Target, a HicB family protein from Sutterellaceae (possibly a single domain of it): MTEIYQYPVKATPNGEGGFIGSFRDVPEALTEAESIEELKEMALDALVTSIDFYEEDGREFPAPSAPQPGELMIELPPEAVRRIKALEAR

Starting binder, a 113-residue nanobody: QVQLQESGGGLVQAGGSLRLSCAASGNISSDDVMGWYRQAPGKEREFVAAIIGEVVTNYADSVKGRFTISRDNAKNTVYLQMNSLKPEDTAVYYCASIRPAYWGQGTQVTVSS

In silico complex, binder last:
């Protein structure tokens, strides 16, 4: 059984040597970072934090899209996946 | 606890402009994501725009180029400037904080043709 728990994040230069991270599937998960390596960490945190918002709102968490050129994949940890599945079962 | 109060809604002709405001009370950091959502009758609430800090923004494709989200951290207030309004923009508009998750009561925007 294959479950879709990787979300594409777009890294956009912020004009100061760093990057803005944004998710097409979860527009609330915005973040900034000083490098691509940091962006992966900050983007994961923003994505996981957004689950709280959907839980409070009572909405299903958005499904991930396939990546577009230049996007990075962010994989959710198992605990976050369990939270998303709980929202779907509501 | 945080309270969010929207204002600025109303009736406007297609092609017109409207500016929504969202005053926040309580402990909302300038580093938290704030956003605007909308809900038309019989439809799910949909994302409109989000902002972190005062500069980093994201928009739904349907409003990109027409709407601008902004934030005045000194006033703890978020704005939505809506230009080139269309009848399909008719909805109740909600301000939201994302973390912590709070919703305003909503303000009606009606765009007549």
């Amino acid at each position: 059984m294959t479950e879709i728990y990787q979300y594409p994040v777009k890294a956009t230069p912020n004009g100061e040597g760093g990057f803005i991270g944004s998710f097409r599937d979860v527009p609330e998960a915005l973040t900034e970072a000083e490098s691509i390596e940091e962006l992966k960490e900050m983007a994961l945190d923003a994505l996981v934090t957004s689950i709280d918002f959907y839980e409070e709102d009572g909405r299903e968490f958005p499904a991930p899209s396939a990546p577009q050129p230049g996007e990075l994949m962010i994989e959710l940890p198992p605990e976050a996946v369990r939270r998303i599945k709980a929202l779907e079962a509501r | 606890q945080v309270q969010l109060q929207e204002s600025g809604g109303g009736l406007v002709q297609a092609g017109g402009s409207l500016r929504l405001s969202c005053a926040a009370s309580g402990n909302i950091s300038s580093d938290d994501v704030m956003g605007w959502y909308r809900q038309a009758p019989g439809k799910e609430r949909e994302f409109v725009a989000a902002i972190i800090g005062e500069v980093v923004t994201n928009y739904a494709d349907s409003v990109k180029g027409r709407f601008t989200i902004s934030r005045d951290n000194a006033k703890n207030t978020v704005y939505l400037q809506m230009n080139s309004l269309k009848p399909e923009d008719t909805a109740v508009y909600y301000c939201a904080s994302i973390r912590p998750a709070y919703w305003g009561q909503g303000t009606q925007v009606t765009v007549s043709s």

The site on the target combines helical residues (Thr49, Asp52, Phe53, Glu56, Asp57), strand residues (Ile20, Thr31, Glu32) and loops bearing Pro27, Glu28 and Leu30. The nanobody, numbered sequentially, initially meets the target's helix with CDR3, surrounding Phe53 with Ala96, Ile98 and Ala101, helped by framework Tyr37 and Trp103. Its CDR2 residues Ile52, Val56 and Asn58 cover target Leu30. All structures and binding outcomes here are computed, and none has been tested experimentally. Each round mutates the parent sequence, meaning the best binder so far, and is judged against it.

Round 1 introduces Val33Ile in CDR1 and Ala50Trp in CDR2, and the predicted affinity falls far below that of the parent sequence. Both original residues graze target Leu30, with Val33 also near the target's Glu28 and Ala50 near its Pro27. The variant cannot be placed reliably. An indole may be too large for the space a methyl group occupied, although the two effects are not separated.

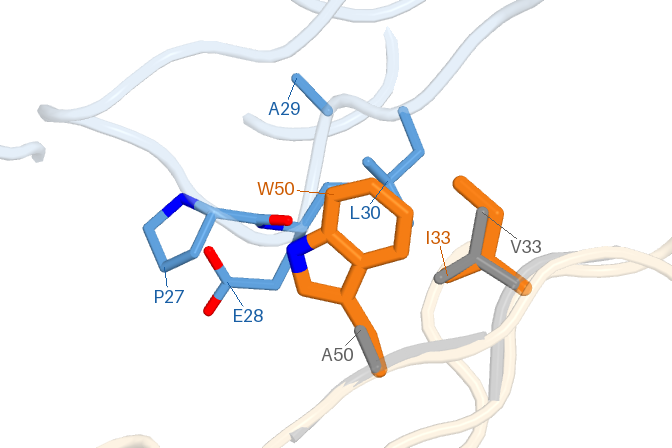
Ala50Trp and Val33Ile, overlaid on the parent's pose near target Pro27, Glu28 and Leu30, with old side chains gray, new ones orange and target residues blue. These views use one predicted model apiece and draw its polar contacts as dashes; the text follows the consensus of the predictions, so the two can differ.

Round 2 combines Ala50Val, Val56Met and Ile98Asn, which are expected to weaken binding. In the parent, Val56 rests against target Ile20, Leu30 and Glu32, and Ile98 against target Glu28 and Phe53. The new binding mode is uncertain. Putting a polar amide beside the Phe53 ring is one plausible cost among the three mutations.

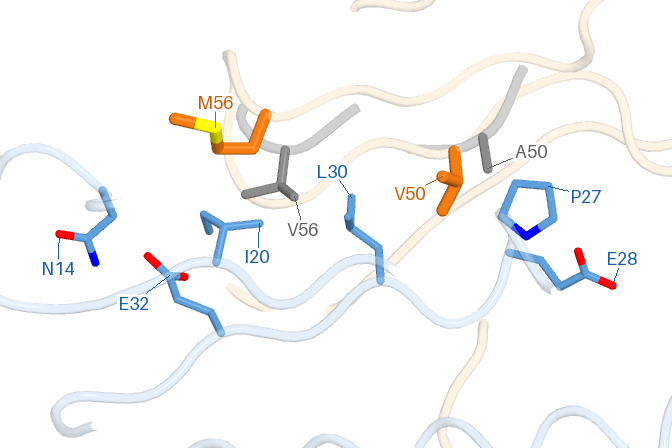
Val56Met and Ala50Val with target Ile20, Pro27, Leu30 and Glu32.

In round 3, modelling places Thr57Ile with Ser97Asn far below the parent sequence. Binder Thr57 only brushes target Leu30, and Ser97 only brushes target Phe53. No dependable pose emerges, and such marginal contacts do not explain so large a loss.

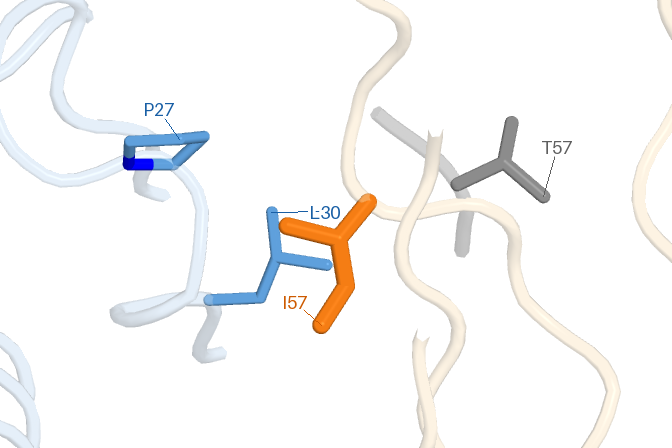
Thr57Ile, overlaid on the parent's pose near target Pro27 and Leu30.

The round 4 variant, Ile98Tyr with Ala101Gly, is predicted to bind much worse. Both original CDR3 residues lie against target Phe53, and the variant has no well-defined docking. Tyrosine may crowd that ring, while glycine removes a contacting methyl group and may loosen the loop.

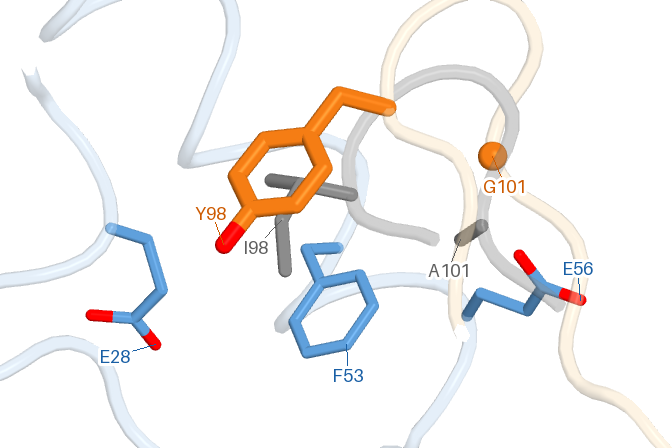
Ile98Tyr and Ala101Gly with target Glu28, Phe53 and Glu56.

In round 5, the predicted affinity conferred by Ala101Lys exceeds that of the parent sequence. Alanine simply touched target Phe53 and Glu56. Lysine keeps the Phe53 contact, forms a salt bridge with Glu56 and hydrogen-bonds to the backbone of target Asp52, suggesting that a longer side chain can use more of this helix. Elsewhere, the framework gains contacts with target Arg59, while binder Tyr37 loses its hold on target Glu28. Lys101 is carried forward.

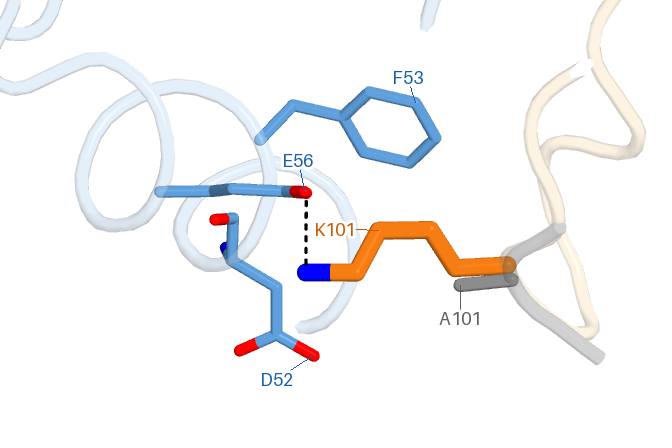
Ala101Lys with target Asp52, Phe53 and Glu56, the old binder overlaid on the new pose.

Round 6 pairs Val33Met with Lys101Leu, and the expectation is much weaker binding. Leucine cannot make the salt bridge or hydrogen bond of Lys101, and methionine lengthens a residue that just reached target Leu30. Without a trustworthy pose, the loss cannot be assigned to either.

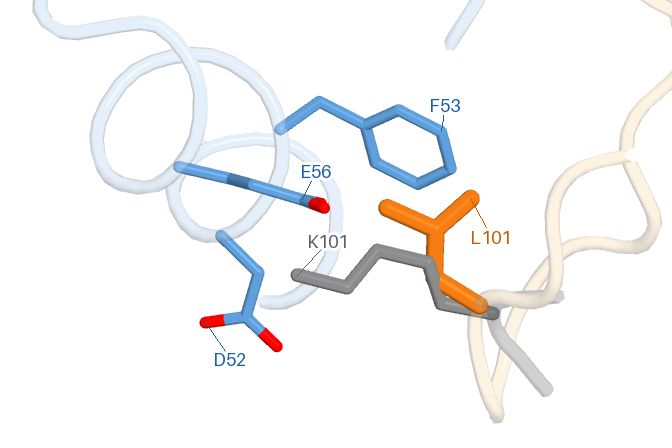
Lys101Leu, overlaid on the parent's pose near target Asp52, Phe53 and Glu56.

In round 7, the computed ranking puts Ala50Pro with Arg99His below the parent sequence. The parent's Arg99 lies against target Thr49 and forms a salt bridge with target Asp45. Histidine still touches both, with a hydrogen bond replacing the bridge. Pro50 sits more firmly on target Leu30 than alanine did, but binder Val56 loses target Ile20 and Leu30, and binder Asp31 approaches the like-charged target Glu32. These shifts may outweigh the added packing.

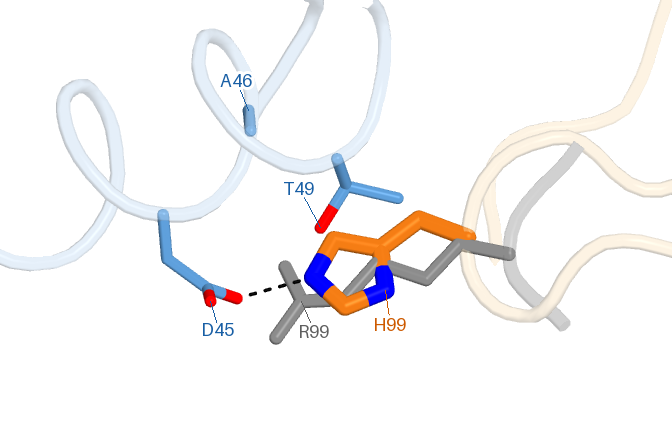
Arg99His with target Asp45, Ala46 and Thr49.

The round 8 variant, Arg99Lys with Pro100Thr, is predicted to bind better. Lys99 stays against target Thr49 without the bridge to target Asp45, so that bridge appears dispensable. Position 100 makes no persistent contact as either residue. Binder Tyr37 regains its hydrogen bond and packing with target Glu28, and Val56 regains target Glu32, while the contacts with target Arg59 disappear. The gain may therefore come from a reseating of the binder. Both mutations are kept.

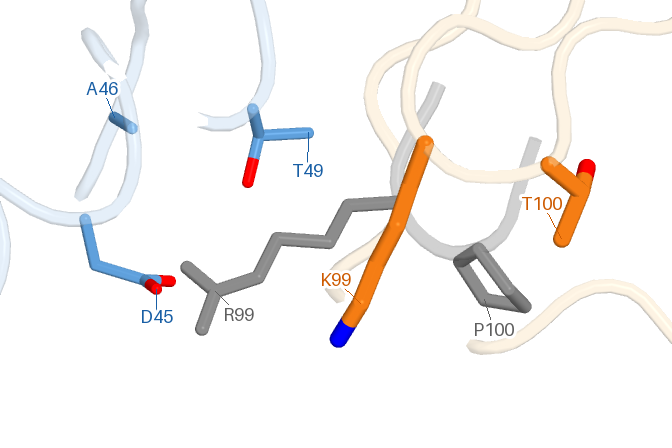
Arg99Lys and Pro100Thr near target Asp45, Ala46 and Thr49.

In round 9, the modelled affinity conferred by Val56Ile roughly equals that of the parent sequence. Both β-branched side chains contact target Ile20 and Glu32, so the extra carbon is accommodated but finds no new partner. The parent is retained.

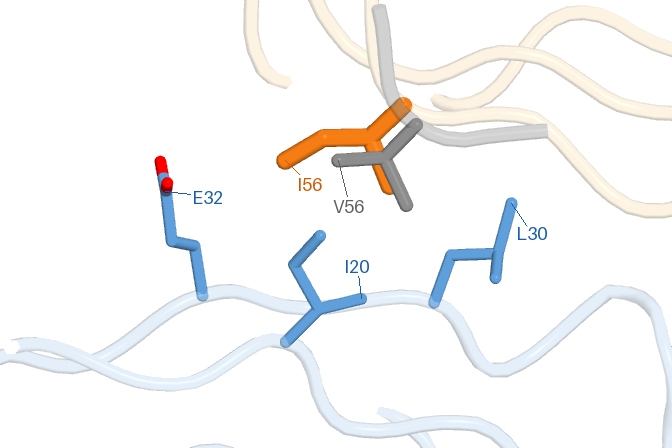
Val56Ile with target Ile20, Leu30 and Glu32.

Round 10 combines Ile51Tyr, Ala96Pro and Ile98Leu, which are expected to weaken binding sharply. Ile51 was at the margin of target Leu30, whereas Ala96 and Ile98 both lay against target Phe53. The variant's placement is unresolved. Proline could distort the base of CDR3, and leucine or tyrosine could fit poorly where isoleucine stood.

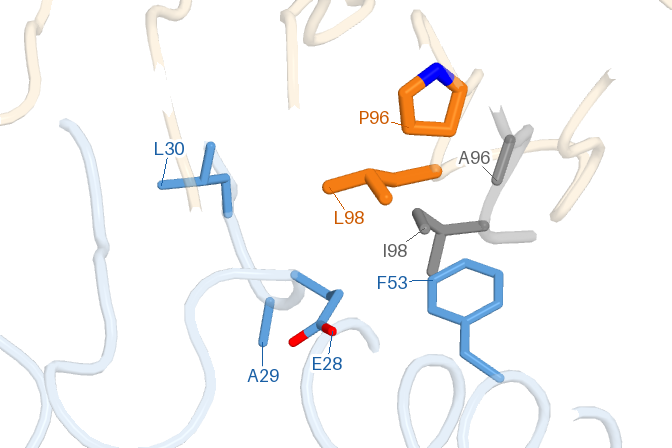
Ile98Leu and Ala96Pro with target Glu28, Leu30 and Phe53.

In round 11, modelling ranks the combination of Val56Ile, Thr57Val and Lys99Leu far below the parent sequence. Ile56 keeps the contacts of valine, and Val57 grazes target Leu30 as threonine did, but Leu99 loses target Thr49. Because Val56Ile alone was neutral, the likelier causes are the removal of the hydroxyl at binder position 57 and the shorter, uncharged residue at 99.

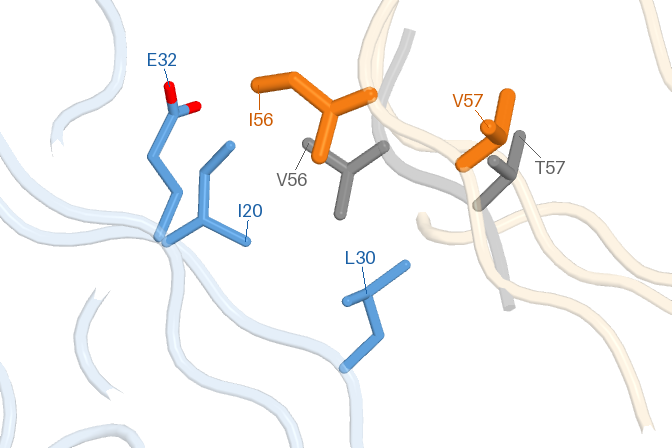
Val56Ile and Thr57Val with target Ile20, Leu30 and Glu32.

The round 12 variant, Val56Leu with Thr57Leu, is predicted to bind far worse. Leu56 keeps target Ile20 but loses target Glu32, and Leu57 remains at the fringe of target Leu30. Branching at the β-carbon may suit binder position 56 better. Hydrophobic replacement of Thr57 again accompanies a large loss, though never in isolation.

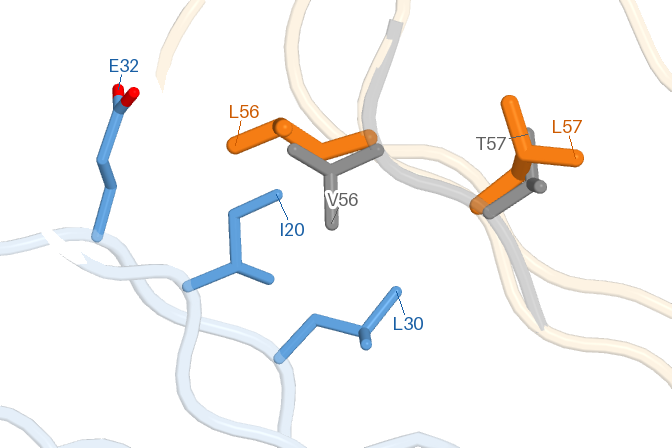
Val56Leu and Thr57Leu with target Ile20, Leu30 and Glu32.

In round 13, the predicted affinity conferred by Ile52Lys with Lys101Ala about matches that of the parent sequence. Binder Lys52 keeps target Leu30 and adds target Thr31. Ala101 retains target Phe53 and Glu56 but gives up target Asp52. A gain and a loss may cancel, and in this parent Lys101 only packs against the helix, without its earlier salt bridge. Neither mutation is adopted.

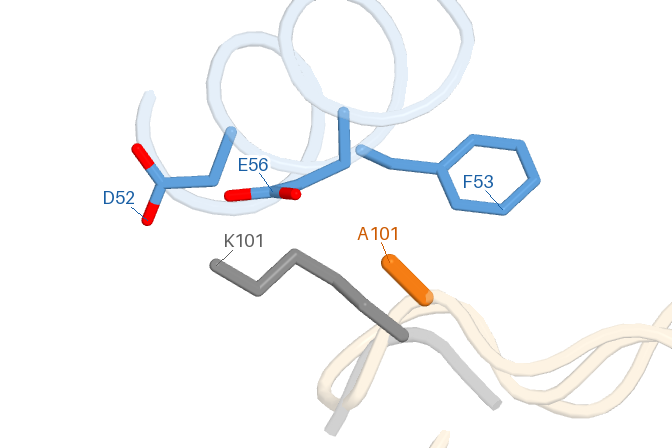
Lys101Ala with target Asp52, Phe53 and Glu56.

Round 14 introduces Ile52Leu and Val55Glu, which are expected to strengthen binding. Leu52 extends the isoleucine's contact with target Leu30 to include Thr31, and neighbouring Val56 exchanges target Glu32 for Leu30. Position 55 has no stable contact before or after. Better nonpolar coverage of Leu30 is a reasonable explanation, although neither mutation is tested alone. Both enter the parent sequence.

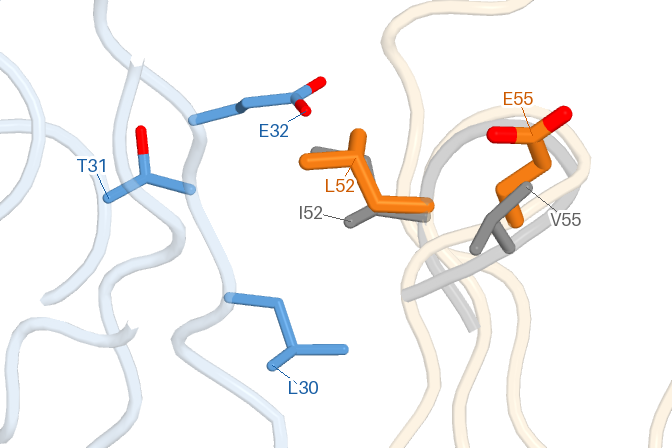
Ile52Leu and Val55Glu near target Leu30, Thr31 and Glu32.

In round 15, the computed ranking places Glu55Thr, Val56Ile and Lys101Ile together above the parent sequence. Ile56 now spans target Ile20, Leu30 and Glu32, where valine reached only the first two. Ile101 covers target Asp52, Phe53 and Glu56 as lysine did, so a positive charge appears unnecessary there. Thr55 makes no lasting contact but removes a negative charge near an acidic target, and binder Trp103 loses its packing with target Asp57. All three mutations are carried forward, with their individual shares unknown.

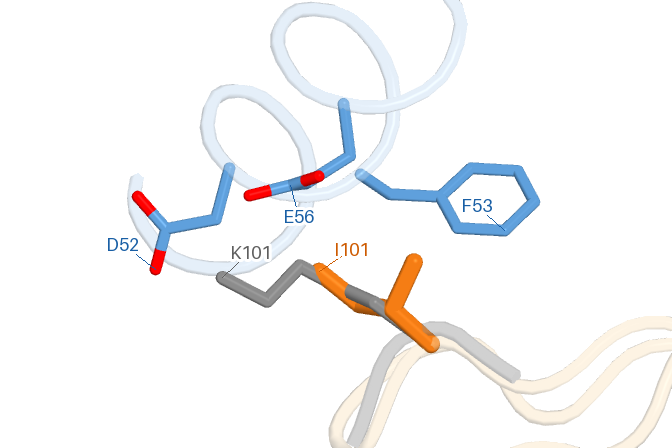
Lys101Ile with target Asp52, Phe53 and Glu56.

The round 16 variant, carrying Val33Phe, Ala50Leu and Ile51Pro, is predicted to bind much worse. In the parent, Val33 rests on target Leu30, with Ala50 and Ile51 at its edge. No credible pose is obtained. The larger side chains may overfill this region, and proline may disrupt the strand leading into CDR2.

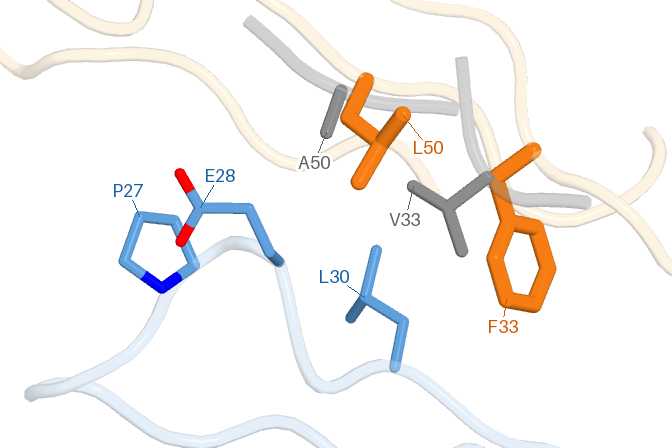
Ala50Leu and Val33Phe with target Pro27, Glu28 and Leu30.

In round 17, the predicted affinity conferred by Ile98Arg falls far short of that of the parent sequence. Arginine still touches target Glu28, without forming a salt bridge, and trades target Phe53 for target Ser50. New packing of binder Arg45 and Trp103 against target Asp57 does not compensate. This single mutation suggests that the fit of isoleucine against Phe53 matters more than a positive charge near Glu28, consistent with the losses in the variants carrying Asn, Tyr or Leu here.

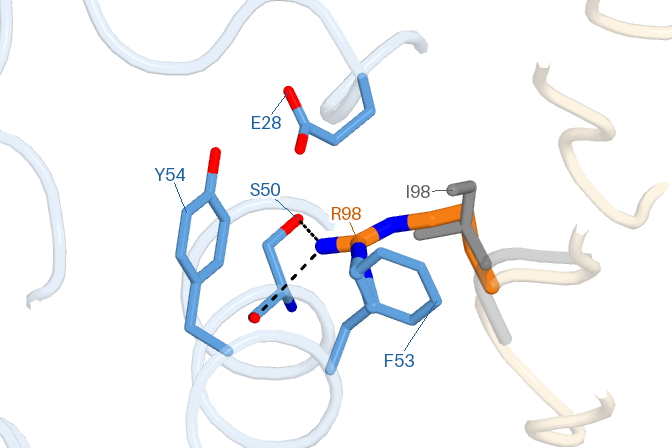
Ile98Arg with target Glu28, Ser50, Phe53 and Tyr54.

Round 18 pairs Leu52Tyr with Asn58Asp, and binding is expected to weaken greatly. The parent's Asn58 hydrogen-bonds to the backbone of target Pro27 and lies against Pro27 and Leu30. Aspartate cannot donate that bond and brings negative charge near target Glu28, while tyrosine may be too bulky for the place Leu52 holds on target Leu30 and Thr31. Both explanations are tentative, since the variant's pose is uncertain.

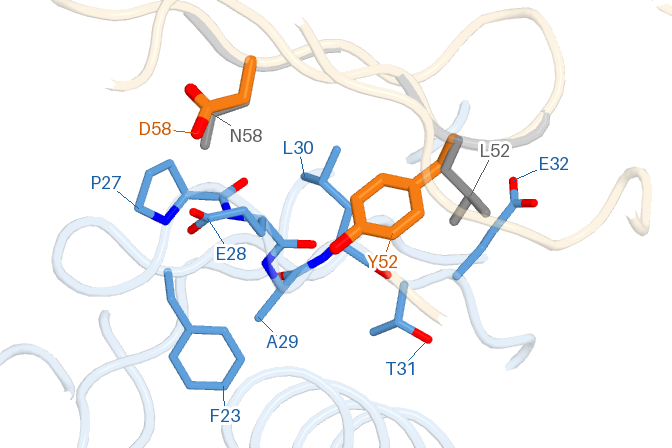
Asn58Asp and Leu52Tyr, overlaid on the parent's pose near target Pro27, Glu28, Leu30 and Thr31.

The best design overall is that of round 15: QVQLQESGGGLVQAGGSLRLSCAASGNISSDDVMGWYRQAPGKEREFVAAILGETITNYADSVKGRFTISRDNAKNTVYLQMNSLKPEDTAVYYCASIKTIYWGQGTQVTVSS

It differs from the start by Ile52Leu, Val55Thr, Val56Ile, Arg99Lys, Pro100Thr and Ala101Ile. Its interface is modelled with confidence, and it is predicted to bind far better than the starting nanobody.

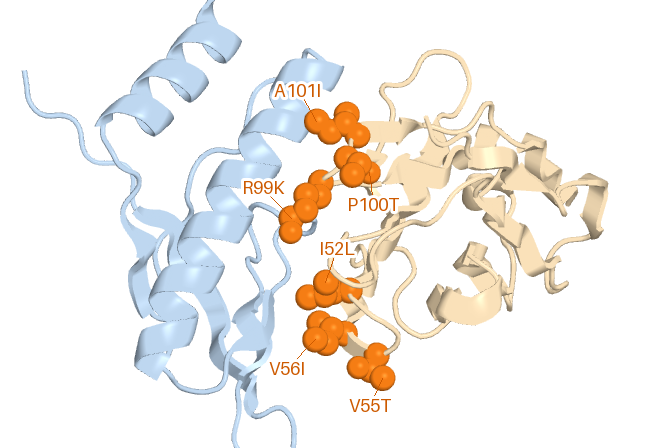
The final complex, with the target pale blue, the binder pale orange and side chains that differ from the start shown as orange spheres.

The predictions favor a binder that covers two hydrophobic residues of this target, Phe53 and Leu30, with closely fitted side chains. Around Phe53, they favor Ala96, Tyr37, Trp103 and, on the clearest evidence, Ile98. Position 101 accepts several residues, with isoleucine or lysine reaching target Asp52 as well as Phe53 and Glu56. Around Leu30, they favor medium-sized aliphatic residues: Val33, Leu52 and a β-branched residue at 56 that also reaches target Ile20.

The favored polar contacts are binder Tyr37 to target Glu28, Asn58 to the backbone of target Pro27, and Arg45 to target Asp57, with a long, basic Lys99 lying against target Thr49. Binder positions 55 and 100 can vary without making steady contact. The models argue against replacing Ile98 and, less directly because the mutations came in groups, against enlarging Val33 or Ala50, making Thr57 hydrophobic, placing an acid at 58, or introducing proline at 50, 51 or 96.